Designing a minibinder against an Oscillibacter PPC domain

A tyrosine on a loop of the target, the PPC domain-containing protein of an unclassified Oscillibacter, stood out in this site because both helices of a 67-residue minibinder gathered around it. Nothing here was made or assayed, so all structures and effects on binding are computed predictions.

Target sequence: MDKAIARISRVLVLRLCRGEDIMGSIRAACEEHNIRAACIMSMVGSVQEAVFYDPRPDDSNPAGISYGDPLYVRYPAELISAHGEINILENGERSIHVHAAFADSEGRVSGGHLMGEGNKALNTVNIFIGIMDEVEFGVKYDPVLQAPCFCPREAKTT

Starting binder sequence: SFNQYLTAAQTLDLYQRLMPKLQKDAKELREKIKASGGKSKKDIAQLKHVLQKMGTAQKAIEKYAAQ

The predicted pose of the binder on its target:
Amino acid sequence: MDKAIARISRVLVLRLCRGEDIMGSIRAACEEHNIRAACIMSMVGSVQEAVFYDPRPDDSNPAGISYGDPLYVRYPAELISAHGEINILENGERSIHVHAAFADSEGRVSGGHLMGEGNKALNTVNIFIGIMDEVEFGVKYDPVLQAPCFCPREAKTT
Amino acid sequence: SFNQYLTAAQTLDLYQRLMPKLQKDAKELREKIKASGGKSKKDIAQLKHVLQKMGTAQKAIEKYAAQ
């Protein structure tokens, strides 16, 4: 287990308007404010569209899973739950990792790992992002999974 | 493979695998609309949004294919 204690210094709040893309808006806001480590605390609203993927069993992989074909939510839907993290990858690019759930017009709940494109607000989506201090959200190779994985490390306050 | 952090190639593959599903759903909606004599407002609205999703997926395919 990798662990670190962090402090939430500020909360960035976004209100997305009709047709704005959820993942693109988070990315743009994080770039504007130079956010390197954060948690997605909450998202609430409704969507015109959303796309996501989910694990399936796959014993050919060290992790025991692969991902199935992507799914999409039927228009219109409520965005009923979302959370995740934001960090900087080894190549310097920002990762925005979000899991979300949606309820369609029939009340069926679906969701998974939100894809980076194609998640648009119907009328409004409110997003609450906890900015993390005293921590680095790094990446560490996991030899069991044979993959880079999220690794929190404590850091000095700057 | 395990994919906490997708490469551009893995992301491209996911959007490419989404496209046949959207194409099938659009075809089914067109058939329902034709069967209604062009009068099903619900199916017309759903088709509009499926076509918008196809456009978004195609833009994502183009973006990640260029990386």

That tyrosine, the target's Y72, met the binder's K21, L22 and D25 from the first helix and K53 from the second. The binder's N-terminal loop set Y5 against the target's strands, while its R17 and K63 formed salt bridges with the target's D69 and E117. Each design below was built from, and compared with, the best sequence so far, called the parent sequence.

The first design, T56K, underperformed in silico. On the binder's second helix, threonine had hydrogen-bonded to the target's E49. Lysine made a salt bridge there but also brought its positive charge close to the target's K120. Repulsion may have outweighed the new attraction, a reminder to check all the neighbours of an added charge.

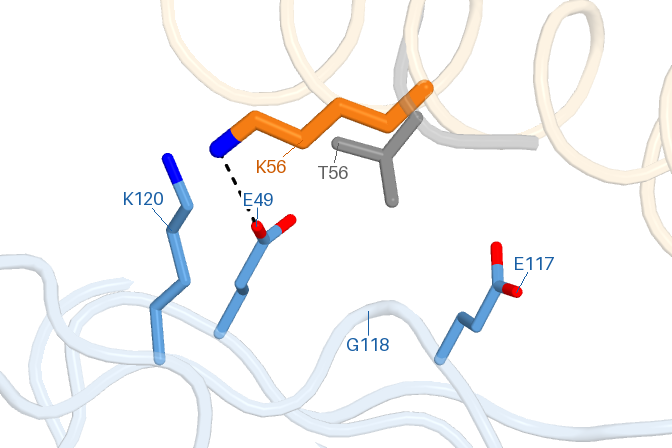
T56K near the target's E49 and K120, with the old side chain gray, the new one orange and target residues blue. Throughout, dashed lines are the polar contacts of just the one model drawn; only those that persist from model to model count as bonds in the text.

R17Y with L18Y, both in the first helix, underperformed by a wide margin. The binder's R17 had paired with the target's D69 and hydrogen-bonded to the backbone of G68, while L18 lay against the target's V51 and P70. The new design could not be placed reliably, so its contacts were unknown. The lost charge, the added bulk or both could have been responsible.

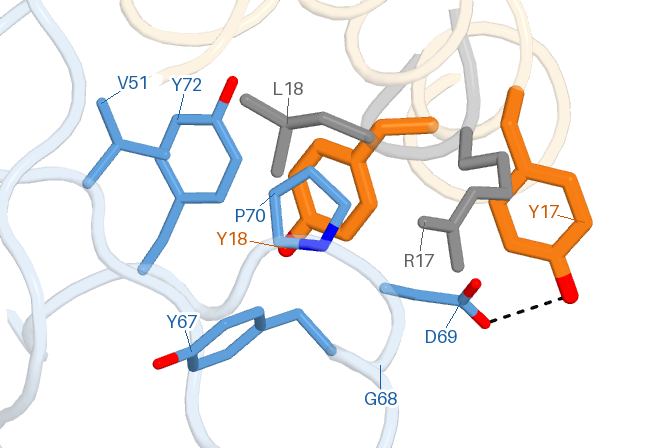
R17Y and L18Y with the target's V51, G68, D69 and P70.

Combining Q4E with L22Y left performance about level. In the binder's N-terminal loop, position 4 exchanged a hydrogen bond to the backbone of the target's F150 for one to H97. Tyrosine at 22 rested against the target's Y72, as leucine had. Neither change was kept.

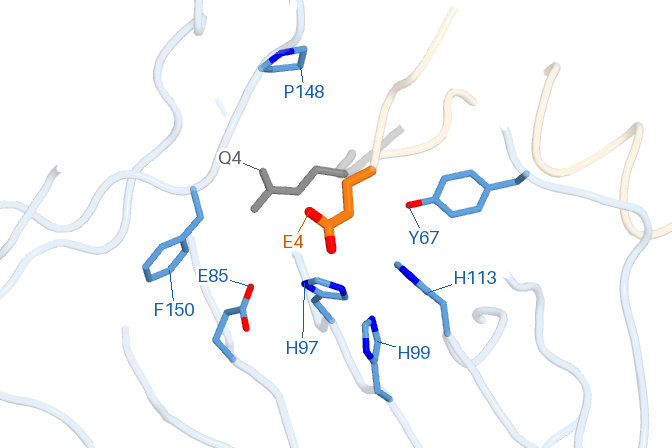
Q4E with the target's H97 and F150.

A design carrying L6F and L18M underperformed the parent sequence. Both side chains kept their partners and reached further, F6 from the target's Y53 to Y67, and M18 from its V51 and P70 to M115. Elsewhere, the binder's D25 stopped lying against the target's Y72. The wider reach did not help, and the contacts did not reveal which change was costly.

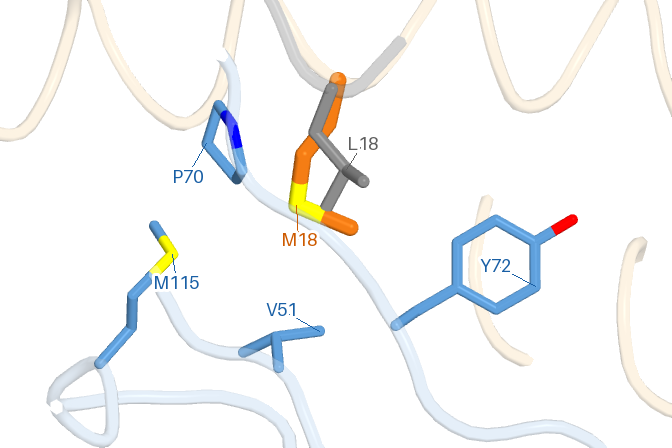
L18M with the target's V51, P70 and M115.

Paired with Y64E, R17Y underperformed severely, and the complex had no dependable predicted arrangement. The binder's Y64, late in the second helix, had only grazed the target's E117, and a glutamate there might be repelled. Still, both designs containing R17Y fell sharply, which pointed to the loss of arginine's pairing with the target's D69, although that change was never tested alone.

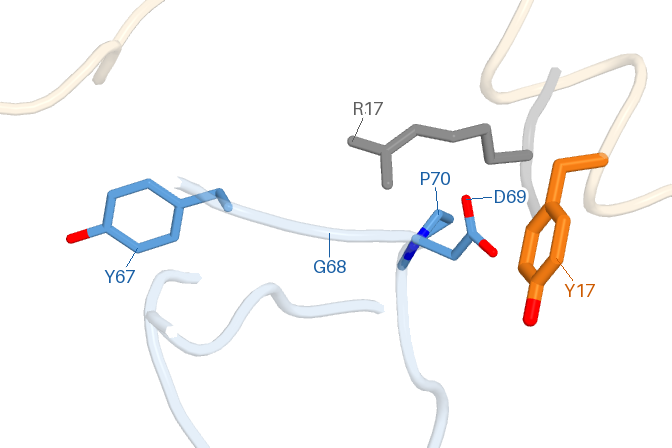
R17Y with the target's G68, D69 and P70.

L6M and K63I together matched the parent sequence. Methionine at 6 touched the target's Y53 and Y67, much as phenylalanine had. Isoleucine at 63 stayed against the target's E117 but could not form lysine's salt bridge. That bridge may have been dispensable, or the other change may have offset its loss.

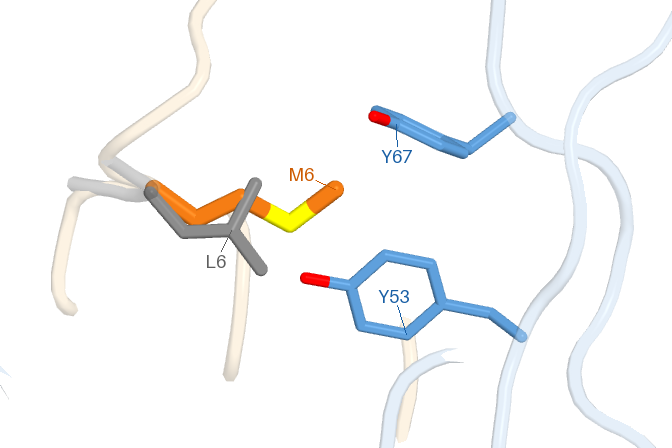
L6M with the target's Y53 and Y67.

There was likewise little difference with F2L and Q4H, both in the N-terminal loop. Leucine kept phenylalanine's contacts with the target's A63 and I65 and added Y67. Histidine, like glutamate earlier, hydrogen-bonded to the target's H97 instead of the F150 backbone. The starting sequence remained the parent.

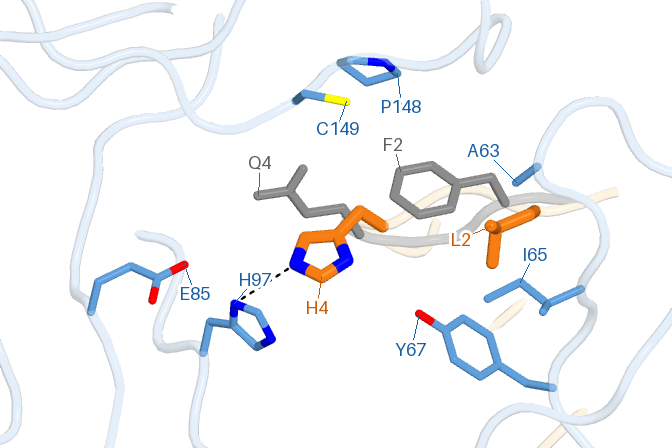
F2L and Q4H with the target's A63, I65, Y67 and H97.

L14F outperformed the parent sequence in silico. Leucine, in the binder's first helix, had touched the target's Y53 and P70. Phenylalanine kept those partners and extended to V51, F52 and M115, while the binder's R17 gained a hydrogen bond to the target's Y53. A broad, flat ring probably covered this hydrophobic patch more fully. This design became the parent sequence.

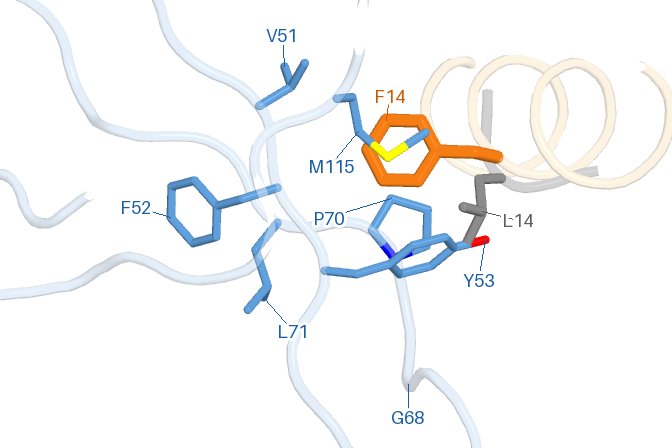
L14F with the target's V51, F52, Y53, P70 and M115.

Changing the first residue, S1H, made no appreciable difference. Its hydrogen bond to the target's N61 came from the binder's backbone, which either amino acid could supply. The new bond between the binder's R17 and the target's Y53 disappeared without evident cost, suggesting that it mattered little.

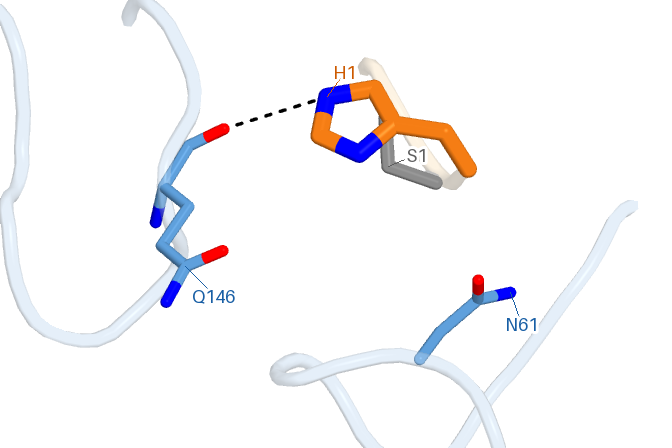
S1H with the target's N61 and Q146.

With F14I, the design underperformed. Isoleucine still reached the target's Y53, P70 and M115 but lost V51 and F52. It is smaller than phenylalanine and branches close to the backbone, so it may have fitted the patch less well. F14 stayed.

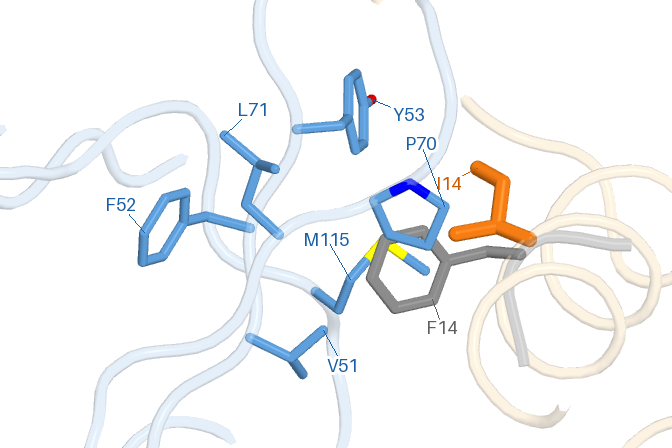
F14I with the target's V51, F52, Y53, P70 and M115.

Next came P20A with K53V, which outperformed the parent sequence. Position 20 had no lasting contact with the target before or after, but replacing a proline inside a helix generally steadies it. On the second helix, lysine at 53 had lain against the target's E49 and Y72, whereas the shorter valine touched only E49. The binder's F14 also traded the target's V51 for Y67. A more regular first helix or a better fit at 53 could explain the gain, and both changes were carried forward.

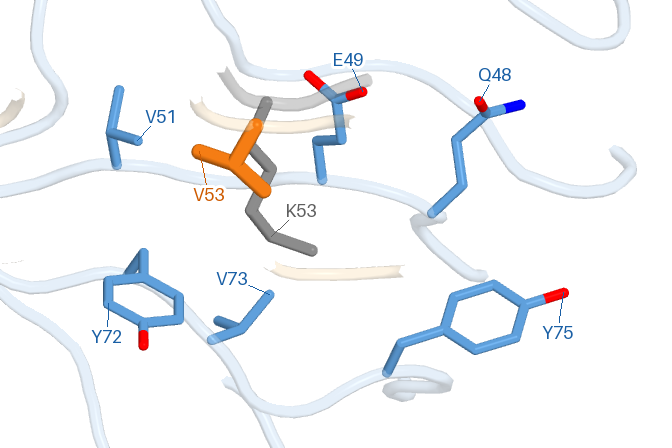
K53V with the target's E49 and Y72.

Y15L combined with Q52H underperformed in silico. The binder's Y15 had lain against the target's M115 and E117 and hydrogen-bonded to the E117 backbone. Leucine, lacking both ring and hydroxyl, kept only M115. Histidine at 52 preserved glutamine's hydrogen bonds to the target's Q48 and E49, so the missing tyrosine seemed the likelier cause.

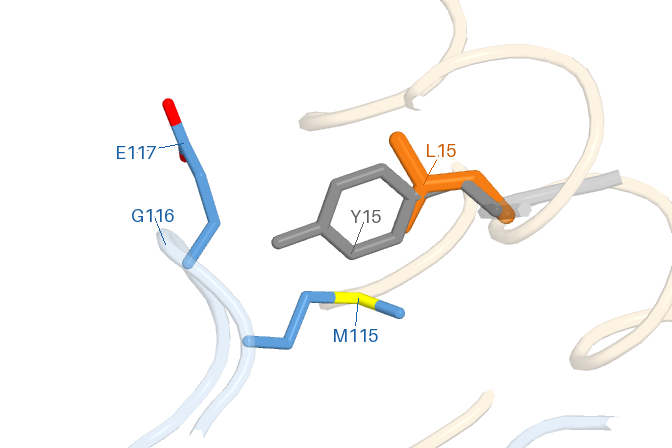
Y15L with the target's M115, G116 and E117.

The pairing of Q52R and A57T, both in the second helix, outperformed the parent sequence. Arginine kept the hydrogen bond to the target's Q48 and replaced the one to E49 with a salt bridge. Unlike lysine at 56, it showed no close approach to the target's K120. Position 57 made no persistent contact as either residue. Arginine offered the more visible explanation, but its effect was not isolated, and both changes entered the parent sequence.

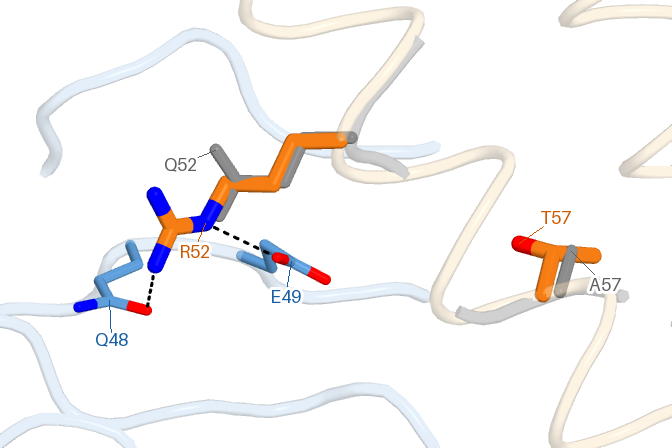
Q52R and A57T with the target's Q48 and E49.

Q46L performed on a par with the new parent. Glutamine at this second-helix position had by now only brushed the target's Y72, and leucine only brushed its R74. So marginal a contact probably left the side chain little influence.

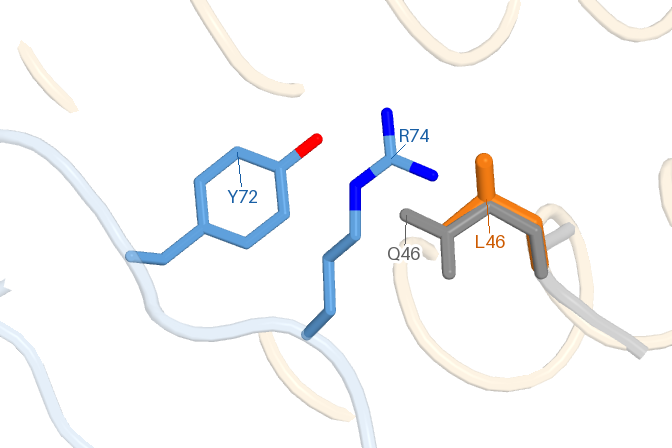
Q46L with the target's Y72 and R74.

Introducing A60L and K63M gave a design that underperformed. Both positions stayed against the target's E117, but the salt bridge from 63 was gone, and the binder's Y15 lost its side-on contact with that glutamate. Since the earlier design with K63I had held level without the bridge, crowding by leucine at 60 was a plausible cause, though an unconfirmed one.

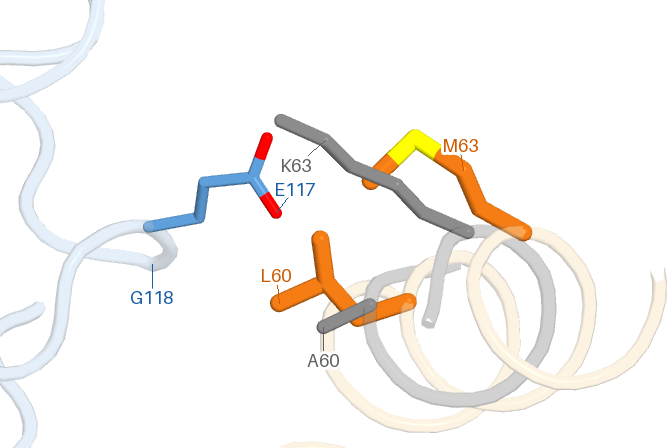
A60L and K63M with the target's E117 and G118.

The conservative change K21R neither helped nor hurt. Arginine kept lysine's contacts with the target's L71 and Y72 and added a hydrogen bond to the P70 backbone. Meanwhile, the binder's R52 lost its salt bridge with the target's E49. The effects may have cancelled, or both may have been small.

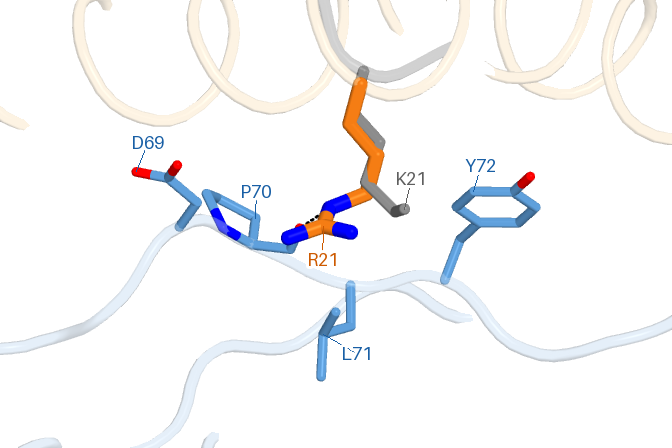
K21R with the target's P70, L71 and Y72.

N3D with F14L came out roughly even with the parent sequence. Position 3, in the binder's loop, left the target's P148 and only skimmed Y67. Leucine at 14 kept the target's Y53 and P70 but lost Y67. Given the earlier gain from L14F, the contacts did not explain this result. The ring may have mattered less after the intervening changes, or N3D may have compensated. The parent was retained.

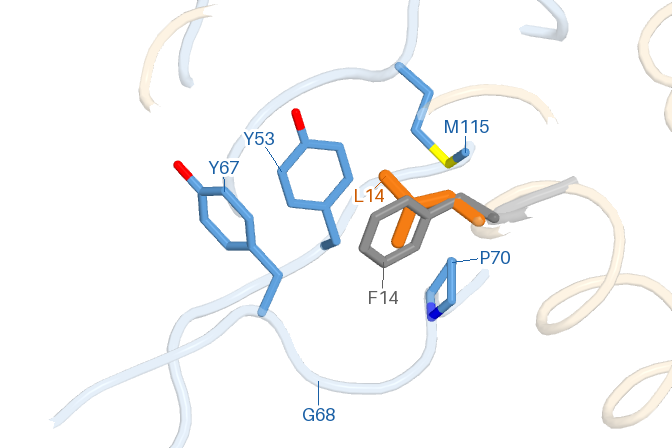
F14L with the target's Y53, Y67 and P70.

V50Y underperformed heavily in silico. Valine, on the second helix, had sat against the target's Y72, and tyrosine touched the same residue. However, the binder's K21, H49 and K63 lost contacts with the target's L71, R74 and E117, respectively. Such scattered losses suggested that the large ring had disturbed how both helices sat on the target.

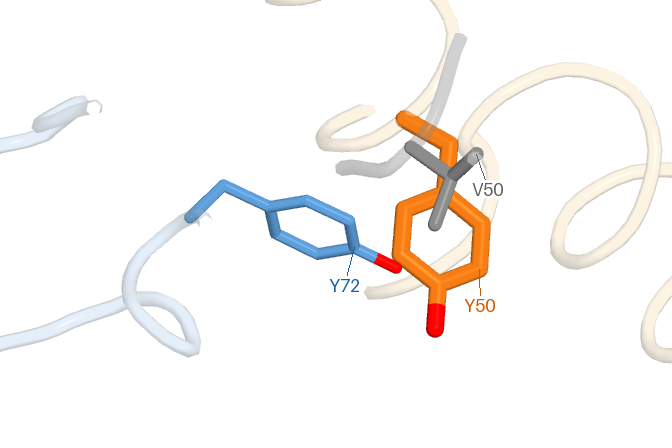
V50Y with the target's Y72.

The best design overall carried L14F, P20A, Q52R, K53V and A57T. It far outperformed the starting sequence in silico, and its interface was predicted with confidence.

Final binder sequence: SFNQYLTAAQTLDFYQRLMAKLQKDAKELREKIKASGGKSKKDIAQLKHVLRVMGTTQKAIEKYAAQ

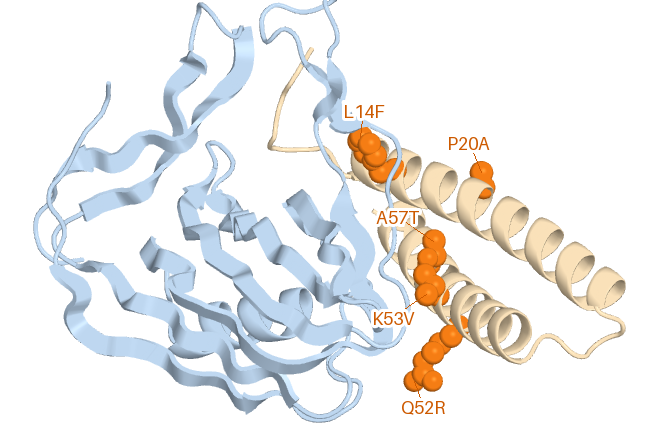
The final complex, with the target pale blue, the binder pale orange and side chains that differ from the start as orange spheres.

The predictions favor a binder that surrounds the target's Y72 closely, using L18, K21, L22, D25 and a compact residue such as valine at 50. On the first helix, they favor phenylalanine at 14 over the target's Y53 and P70, with leucine tolerated in one later pairing. Less directly, they support tyrosine at 15 against the target's M115 and E117, and arginine at 17 facing its D69. The binder's Y5, hydrogen-bonded to the target's N87 and F150 backbone and nestled among L89, V139 and P148, was a prominent contact but was never varied.

On the second helix, the predictions favor arginine at 52, valine at 53 and neutral threonine at 56 around the target's E49, with a small residue probably best at 60. Alanine at 20 and threonine at 57 accompanied gains without steady contact with the target, while positions 1 to 4 and 46 appeared tolerant. The changes to avoid are tyrosine at 50, isoleucine at 14, lysine at 56 beside the target's K120 and, on the evidence of paired changes, tyrosine at 17.